How does an antibody grip a surface where greasy side chains, charges of both signs and backbone groups lie close together? Covering the greasy parts is favorable, but any polar group buried with them loses its water and needs a new partner. Here the surface belongs to a DUF3630 family protein from a Deltaproteobacteria bacterium.

Target sequence: MLSPQRGDAAVPDLSAWATEIARRTDPEVDTQVEFEEDSHTFILRLTKGARVLIFRLSQTQVYTDGREAECERTLVRKIKDLWNLI

Starting antibody Fv: VH: EVQLQESGPSLVKPSQTLSLTCSVTGVSITDKFSNWIRKFPGNKFEYMGYIFSEESVYYNPSLKSRISFTRDTSKNQFYLKLNSVTTEDTATYYCAIDGEGIWGAGTTVTVSS VL: DVVMTQSPVSLPVSLGDQASISCRSSQSLVDSQGDTYLHWFLQKPGQSPKLLIYKLSNRFSGVPDRFSGSGSGTDFTFKISRVEAEDLGVYFCFQSKHSPHTFGGGTKLEIK

The two are predicted to dock like this:
Amino acid sequence: MLSPQRGDAAVPDLSAWATEIARRTDPEVDTQVEFEEDSHTFILRLTKGARVLIFRLSQTQVYTDGREAECERTLVRKIKDLWNLI
Amino acid sequence: EVQLQESGPSLVKPSQTLSLTCSVTGVSITDKFSNWIRKFPGNKFEYMGYIFSEESVYYNPSLKSRISFTRDTSKNQFYLKLNSVTTEDTATYYCAIDGEGIWGAGTTVTVSS
Amino acid sequence: DVVMTQSPVSLPVSLGDQASISCRSSQSLVDSQGDTYLHWFLQKPGQSPKLLIYKLSNRFSGVPDRFSGSGSGTDFTFKISRVEAEDLGVYFCFQSKHSPHTFGGGTKLEIK
Repeated sequence: MLSPQRGDAAVPDLSAWATEIARRTDPEVDTQVEFEEDSHTFILRLTKGARVLIFRLSQTQVYTDGREAECERTLVRKIKDLWNLI
Repeated sequence: EVQLQESGPSLVKPSQTLSLTCSVTGVSITDKFSNWIRKFPGNKFEYMGYIFSEESVYYNPSLKSRISFTRDTSKNQFYLKLNSVTTEDTATYYCAIDGEGIWGAGTTVTVSS
Repeated sequence: DVVMTQSPVSLPVSLGDQASISCRSSQSLVDSQGDTYLHWFLQKPGQSPKLLIYKLSNRFSGVPDRFSGSGSGTDFTFKISRVEAEDLGVYFCFQSKHSPHTFGGGTKLEIK
């Protein structure tokens, strides 16, 4: 699991995880994580230069053993989606 | 085959709102940056901004209070609204999607009384 | 805003000549990984712009190898090794490192 904590208490674990994945994938990408109480989801904000990409991880994705690789693949794909090419 | 097509009015009066549509076929806009660019008379391009989602939008500061972008992924369309237009907004407007290497053909909008 | 300065404004050539276009940016376009966010487009008469070169020196899919890009963090060059009639039009440099993204003023490639 990405964190043994629940809700807002899991944010530090996800922040450390997202920062490490960004460092290995694209260190120019800044990550910000917060928990949204109303939806019970984690909001990830990725920033590179002028671009911002926001996506969500469900509580089930964060709390379930064996979904870590799925979550990492998702984050890596979103980091790469910040590429500026028109 | 990927295609982008701009549509909307060719003539808008000063102080009105310009509304444009980009219709996309051959690729989904859901996970792509969707851009608006305009070209003024005299070969001067201006990057207007992008929409990736309702929570992930960028506007050029030169247009900040006058411009908004939206999209409809079920129709595979994205939209531009530009409020309070003046003759200085006369341009050819292009839409583009990141990664496809193509732009729409452009639609020329003239702002004139 | 990052200012992108192209020269020359007009470049008359004969078919088969080499062409060289300069672009300068008011700020560095290089990120910490060494990627340079400088791109080149061509707009042929009556057509929409087409991407030729991205991130300094990479040719986009289907772009002939007679087109090349090079440069440093602020000083960039686009070259055509042998100009063909289909290459005529206006060339633009474009930076996507800094907000807002900005274009150069264009260089018209035309027959002498």

Nothing here is measured: the structures are predictions, and each effect reflects a computed assessment of the interface. Numbering is sequential along each chain. Antibody residues are marked heavy or light, and unmarked ones belong to the target.

## Step 1: Two aromatics and a threonine

The starting antibody has no reliable pose, so its contacts are unknown. What happens on changing heavy asparagine 35 to phenylalanine (CDR-H1), heavy serine 56 to tryptophan (CDR-H2) and light lysine 55 to threonine (CDR-L2)? Predicted affinity falls. The pose stays uncertain, offering no explanation.

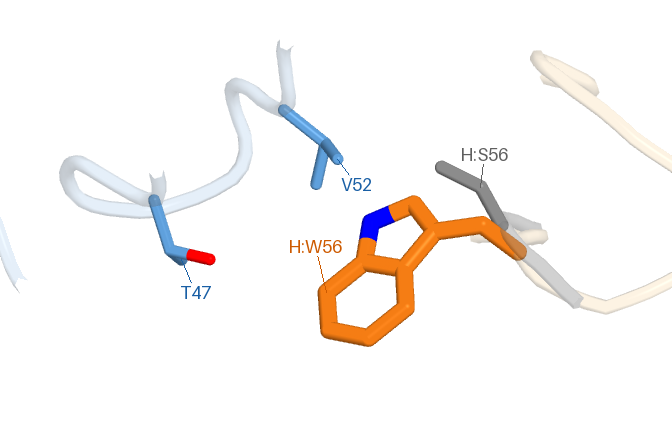
Heavy serine 56 to tryptophan near Thr47 and Val52, with the old binder laid onto the new pose, the old side chain gray, the new one orange and target residues blue. Dashes in these pictures mark polar contacts in a single prediction; the description keeps to bonds found in a majority of the models.

## Step 2: Ring to branch

Does changing heavy phenylalanine 52 to leucine, in CDR-H2, matter? Predicted affinity hardly moves. The smaller greasy side chain leaves the pose unresolved, and the starting design stays.

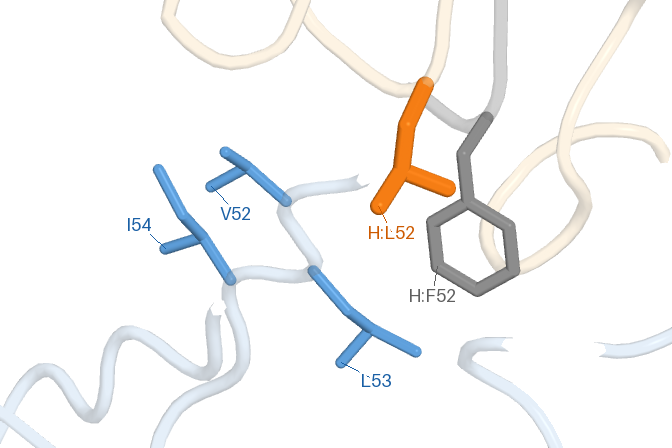
Heavy phenylalanine 52 to leucine beside Val52, Leu53 and Ile54.

## Step 3: Removing a side chain

What about heavy glutamate 55 to glycine, in the same loop? Predicted affinity drops. A charge is lost and the backbone gains freedom, but without a dependable pose neither can be blamed.

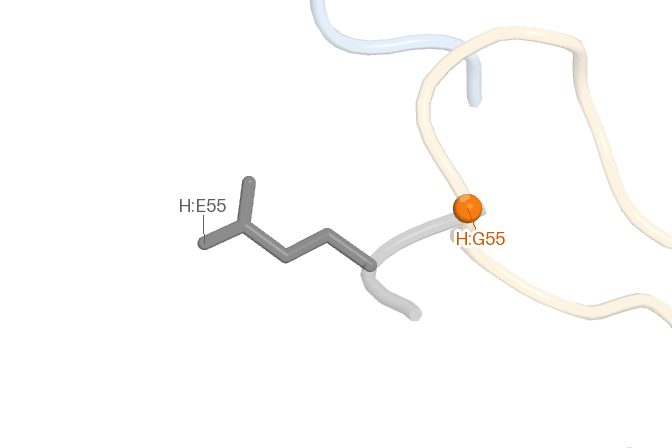
Heavy glutamate 55 to glycine, with the old binder laid onto the new pose and no target residue close enough to draw.

## Step 4: Across several loops

How does the antibody take heavy phenylalanine 33 to tryptophan (CDR-H1), heavy isoleucine 97 to leucine (CDR-H3), light lysine 55 to glutamine and light serine 96 to arginine (CDR-L3)? Predicted affinity falls, again with no trustworthy contacts to interpret.

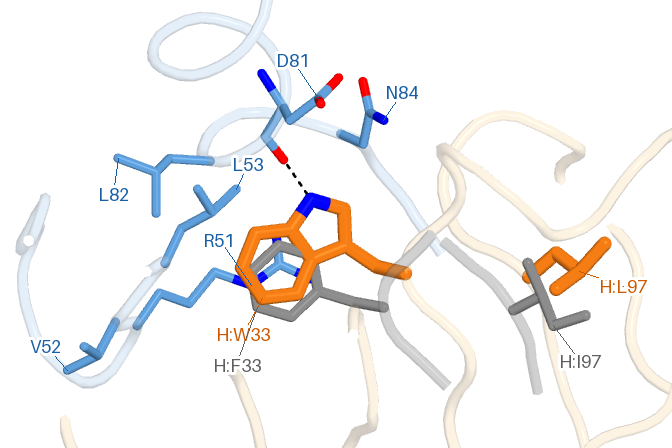
Heavy phenylalanine 33 to tryptophan and heavy isoleucine 97 to leucine, with Arg51, Val52, Leu53 and Leu82.

## Step 5: Trading rings and acids

What follows from heavy phenylalanine 33 to glutamate, heavy aspartate 98 to tyrosine (CDR-H3) and light phenylalanine 94 to aspartate (CDR-L3)? The result is a decline in predicted affinity. The pose remains unclear, and so does the cause.

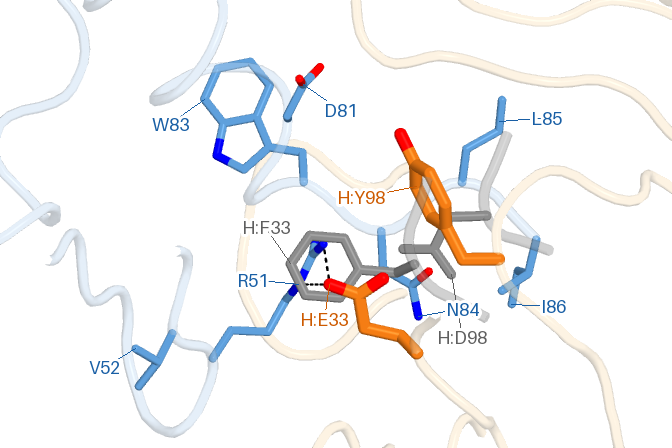
Heavy aspartate 98 to tyrosine and heavy phenylalanine 33 to glutamate, with Arg51, Asn84, Leu85 and Ile86.

## Step 6: A polar ring

Does heavy phenylalanine 33 to histidine make a difference by itself? Predicted affinity is about unchanged. The more polar ring brings no settled pose and is not kept.

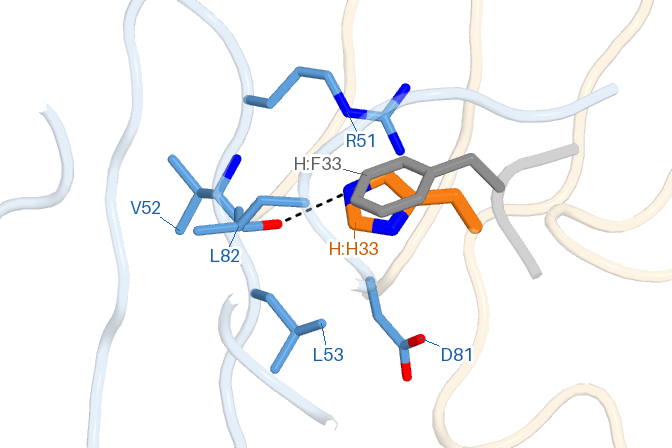
Heavy phenylalanine 33 to histidine beside Arg51, Val52, Leu53 and Leu82.

## Step 7: Histidine in company

What if heavy phenylalanine 33 to histidine comes with heavy glutamate 55 to aspartate and heavy glycine 99 to tyrosine (CDR-H3)? Predicted affinity falls. Histidine alone is neutral, so suspicion rests on its companions, though no reliable pose shows why.

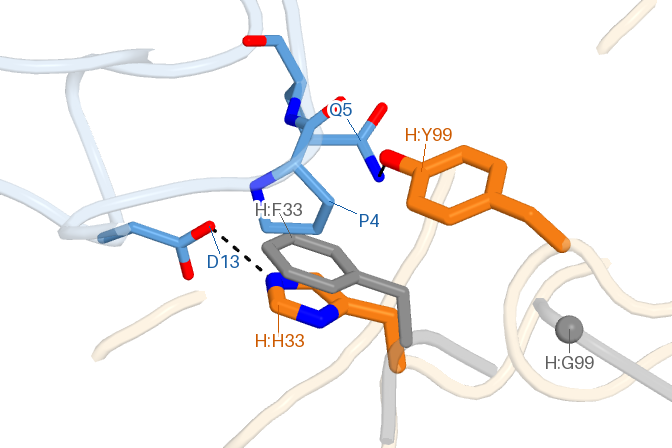
Heavy phenylalanine 33 to histidine and heavy glycine 99 to tyrosine, with Pro4, Gln5 and Asp13, and the old binder laid onto the new pose.

## Step 8: A shorter amide

What comes of changing light glutamine 33 to asparagine in CDR-L1, still on the starting design? Predicted affinity rises, and this becomes the best design so far. A credible pose emerges, with light Asn33 grazing Thr25, Asp26 and Pro27. The shorter amide may suit this target loop, although such faint contact does not explain the gain.

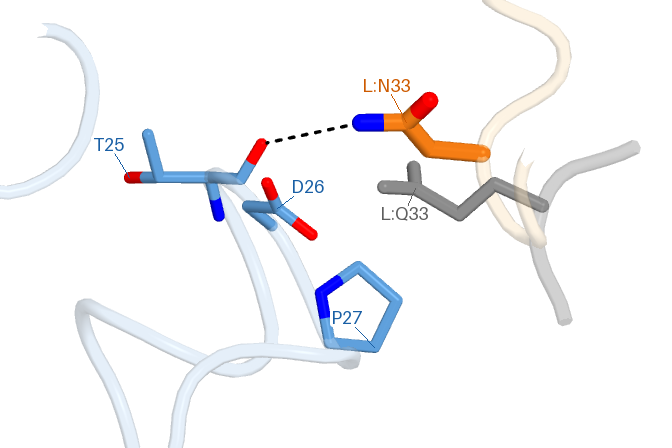
Light glutamine 33 to asparagine beside Thr25, Asp26 and Pro27.

## Step 9: Rearranging charges

Heavy Ser56 now rests against Val52 and hydrogen-bonds to its backbone. In CDR-L1, light Asp31 forms a salt bridge with Lys48 but lies near the like charges of Asp26 and Glu28. Light Tyr37 hydrogen-bonds to Lys48 and leans on Trp83. What happens with heavy serine 56 to arginine, light aspartate 31 to tyrosine and light tyrosine 37 to aspartate?

Predicted affinity falls sharply, and the pose becomes unreliable. Disturbing several polar contacts at once is a plausible cause.

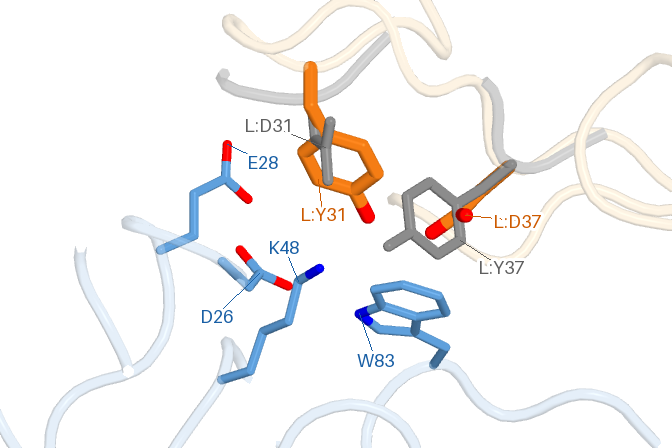
Light aspartate 31 to tyrosine and light tyrosine 37 to aspartate, laid onto the earlier pose with Asp26, Glu28, Lys48 and Trp83.

## Step 10: Hydroxyls in and out

Heavy Asp31, in CDR-H1, just brushes Lys78, and light Ser96 skims Trp83 and Asn84. Light Tyr37 still meets Lys48 and Trp83. What is the effect of heavy aspartate 31 to tyrosine, light tyrosine 37 to phenylalanine and light serine 96 to arginine?

There is a large fall in predicted affinity, with no dependable pose. Phenylalanine cannot make the hydroxyl's hydrogen bond, and arginine may crowd the target, but their effects cannot be separated.

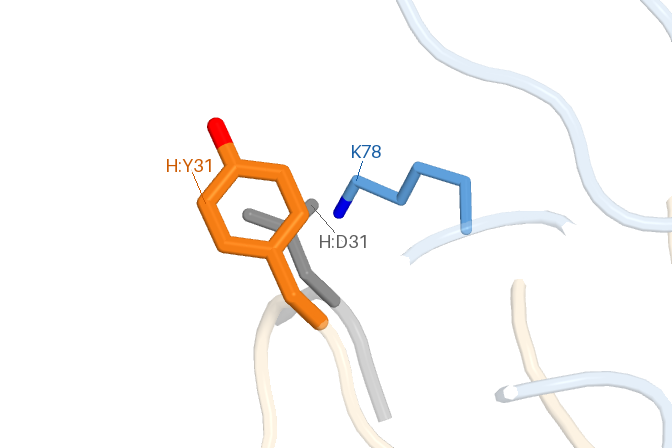
Heavy aspartate 31 to tyrosine near Lys78, laid onto the earlier pose.

## Step 11: Branches and charges

Heavy Gly99 shares a backbone hydrogen bond with Leu85, and light Ser32 bonds to Glu28 through both backbone and side chain. Light Asn33 grazes Thr25 to Pro27, while light His101, in CDR-L3, brushes Arg51 and Asn84. What do heavy glycine 99 to aspartate, light serine 32 to valine, light asparagine 33 to isoleucine and light histidine 101 to arginine do together?

Predicted affinity plunges, and the pose is again uncertain. Greasy branches probably suit the acidic loop poorly, and the new arginine may repel Arg51.

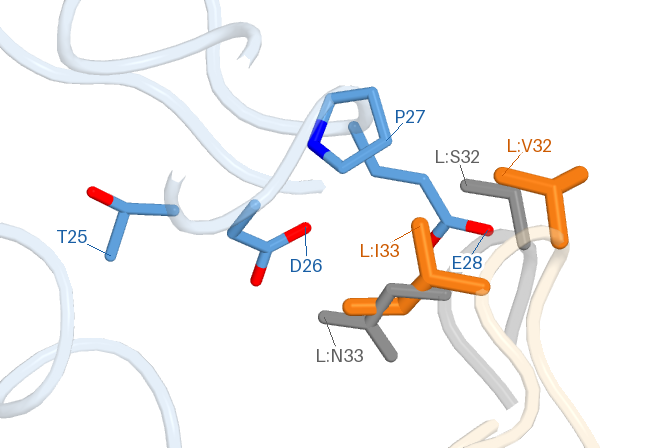
Light asparagine 33 to isoleucine and light serine 32 to valine, laid onto the earlier pose with Thr25, Asp26, Pro27 and Glu28.

## Step 12: Two amides and an alanine

Heavy Ser53 (CDR-H2) and light Asp35 (CDR-L1) make no consistent contact, and light His101 only brushes Arg51 and Asn84. What about heavy serine 53 to asparagine, light aspartate 35 to asparagine and light histidine 101 to alanine?

Predicted affinity rises greatly, and all three replacements are kept. Light Asn35 lies against Glu28, heavy Asn53 grazes Ile54, and light Ala101 stays clear. The pose shifts: heavy Glu55 gains a salt bridge with Arg56, heavy Phe52 moves from Ile54 to Asp81, and heavy Asp31 also nears that acid. Light Asp31 loses Lys48, and heavy Tyr50 loses its bond to the Ala50 backbone. Removing a negative charge near Glu28 may permit a closer approach, though the credit belongs to the group.

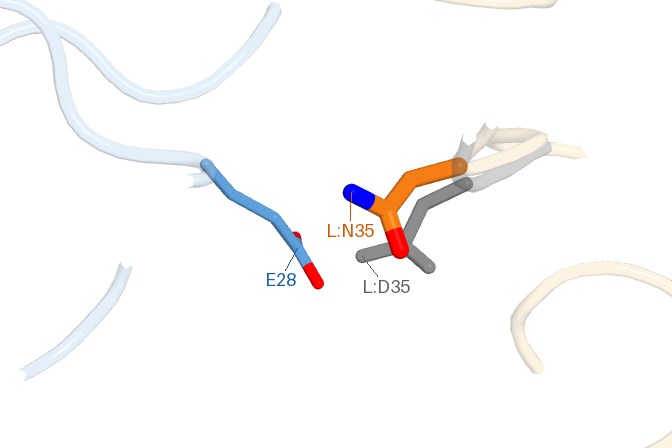
Light aspartate 35 to asparagine beside Glu28, with the old binder laid onto the new pose.

## Step 13: Around the rim

Heavy Asp31 now pairs with Arg77 but sits near Asp81, and heavy Phe52 presses on Leu53 and Asp81. Light Tyr37 hydrogen-bonds to Glu28 and covers Lys48 and Gly49, while light Ala101 has no regular partner. What follows from heavy aspartate 31 to asparagine, heavy phenylalanine 52 to alanine, light tyrosine 37 to threonine and light alanine 101 to serine?

Predicted affinity rises, making this the best design so far. The new residues touch only lightly: heavy Asn31 at Lys78 and Asp81, heavy Ala52 at Leu53, light Thr37 at Asn84 and light Ser101 at Ala50. Heavy Ser56 settles against Leu53, and light Ser96 bonds to the Asn84 backbone. Heavy Asp98 leaves Trp83, and light Lys97 loses a backbone bond with Ala50. Less bulk and less repulsion near Asp81 may outweigh the lost contacts.

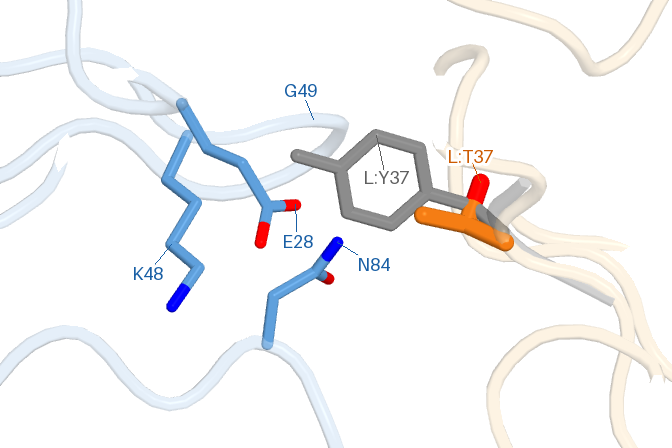
Light tyrosine 37 to threonine with Glu28, Lys48, Gly49 and Asn84.

## Step 14: Along the light chain

Light Asn33 hydrogen-bonds to the Pro27 backbone, light His39 (CDR-L1) rests on Leu85, and light Lys97 (CDR-L3) skims Gly49 and Ala50. How do light asparagine 33 to histidine, light histidine 39 to serine and light lysine 97 to glutamate fare?

Predicted affinity falls. Light His33 nestles against Pro27 and Glu28 and bonds to their backbone, and light Glu97 keeps the same faint contacts. However, light Ser39 no longer reaches Leu85, heavy Asp98 and light Ser96 lose bonds to the Asn84 backbone, and light Lys55 nears Lys48. A looser hold on the target's tail probably costs more than the loop contacts repay.

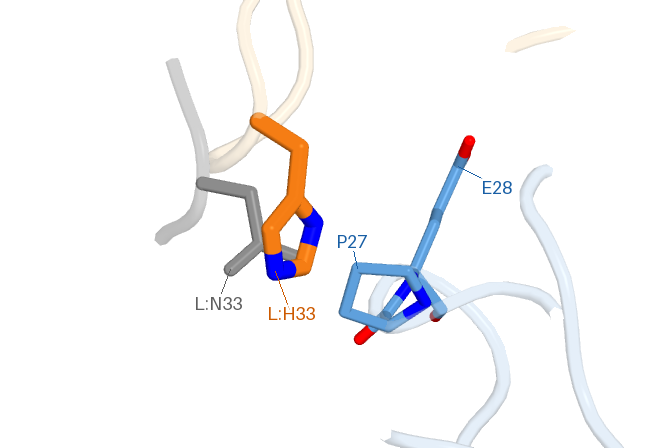
Light asparagine 33 to histidine beside Pro27 and Glu28.

## Step 15: Near the target's tail

Heavy Asn35 hydrogen-bonds to Arg51 and, like light Phe94, lies against Ile86. Heavy Gly99 keeps its backbone bond with Leu85. What happens with heavy asparagine 35 to aspartate, heavy glycine 99 to serine and light phenylalanine 94 to valine?

Predicted affinity falls steeply. Heavy Asp35 forms a salt bridge with Arg51 and still touches Ile86, but heavy Ser99 meets Trp83 in place of Leu85, and light Val94 hardly reaches Leu85 or Ile86. Heavy Asp98 trades its bond to the Asn84 backbone for one to Leu85, heavy Phe33 leaves Val52, and light Asn33 loses its Pro27 bond. The likely problem is a loosened pocket, perhaps worsened by burying a charge.

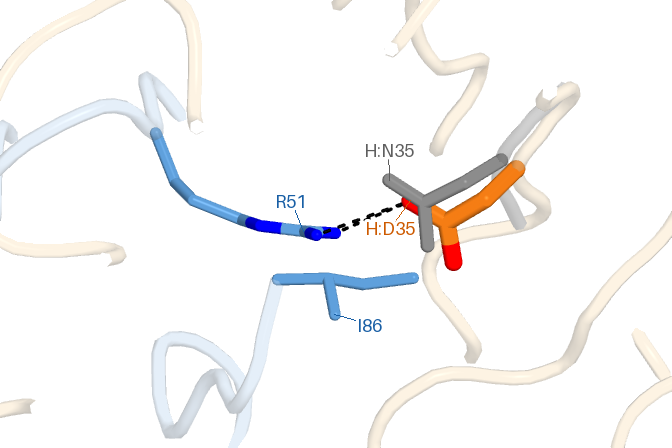
Heavy asparagine 35 to aspartate with Arg51 and Ile86.

## What this target wants

The best design overall comes from step 13, with a confidently modelled interface and predicted affinity far above the start. It carries heavy Asn31, Ala52 and Asn53, and light Asn33, Asn35, Thr37 and Ser101.

Final antibody Fv: VH: EVQLQESGPSLVKPSQTLSLTCSVTGVSITNKFSNWIRKFPGNKFEYMGYIANEESVYYNPSLKSRISFTRDTSKNQFYLKLNSVTTEDTATYYCAIDGEGIWGAGTTVTVSS VL: DVVMTQSPVSLPVSLGDQASISCRSSQSLVDSNGNTTLHWFLQKPGQSPKLLIYKLSNRFSGVPDRFSGSGSGTDFTFKISRVEAEDLGVYFCFQSKHSPSTFGGGTKLEIK

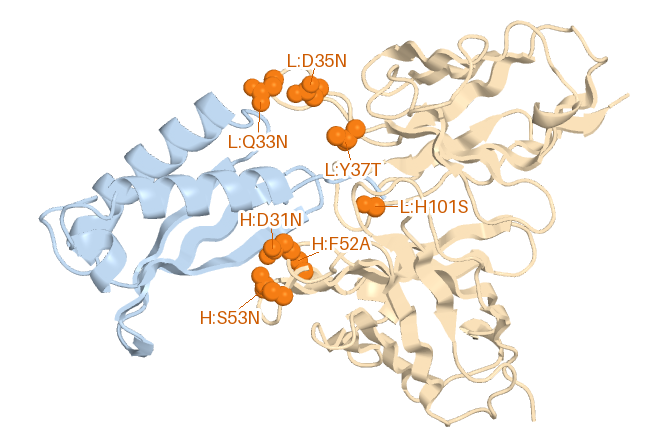
The whole final complex, with the target pale blue, the binder pale orange and side chains that differ from the start as orange spheres.

The predictions favor a largely greasy, aromatic pocket for the target's tail. Heavy Ile37, Tyr47 and Trp103 and light Phe41 and Phe94 surround Ile86, while light His39, Leu51 and Tyr54 cover Leu85. Polar groups secure the fit: heavy Gly99 bonds to the Leu85 backbone, heavy Asp98 and light Ser96 to Asn84, and heavy Asn35 and Asp98 to Arg51.

Along the target's strand, the model places a ring, heavy Phe33, against Arg51 through Leu53. Heavy Tyr50, Asn53 and Ser56 supply hydrogen bonds to its backbone, and the acidic heavy Glu55 pairs with Arg56. At the rim, the predictions favor neutral amides at light 33 and 35 by Pro27 and Glu28 and at heavy 31 by Asp81, with light Lys55 countering Glu28. Small side chains appear to suffice at heavy 52 and light 37 and 101.

Because most replacements come in groups, the cautions are inferences. The predictions discourage shrinking the pocket lining, adding a side chain at heavy 99, putting arginine at light 96, and gaining a salt bridge or loop contact at the expense of the grip on the tail.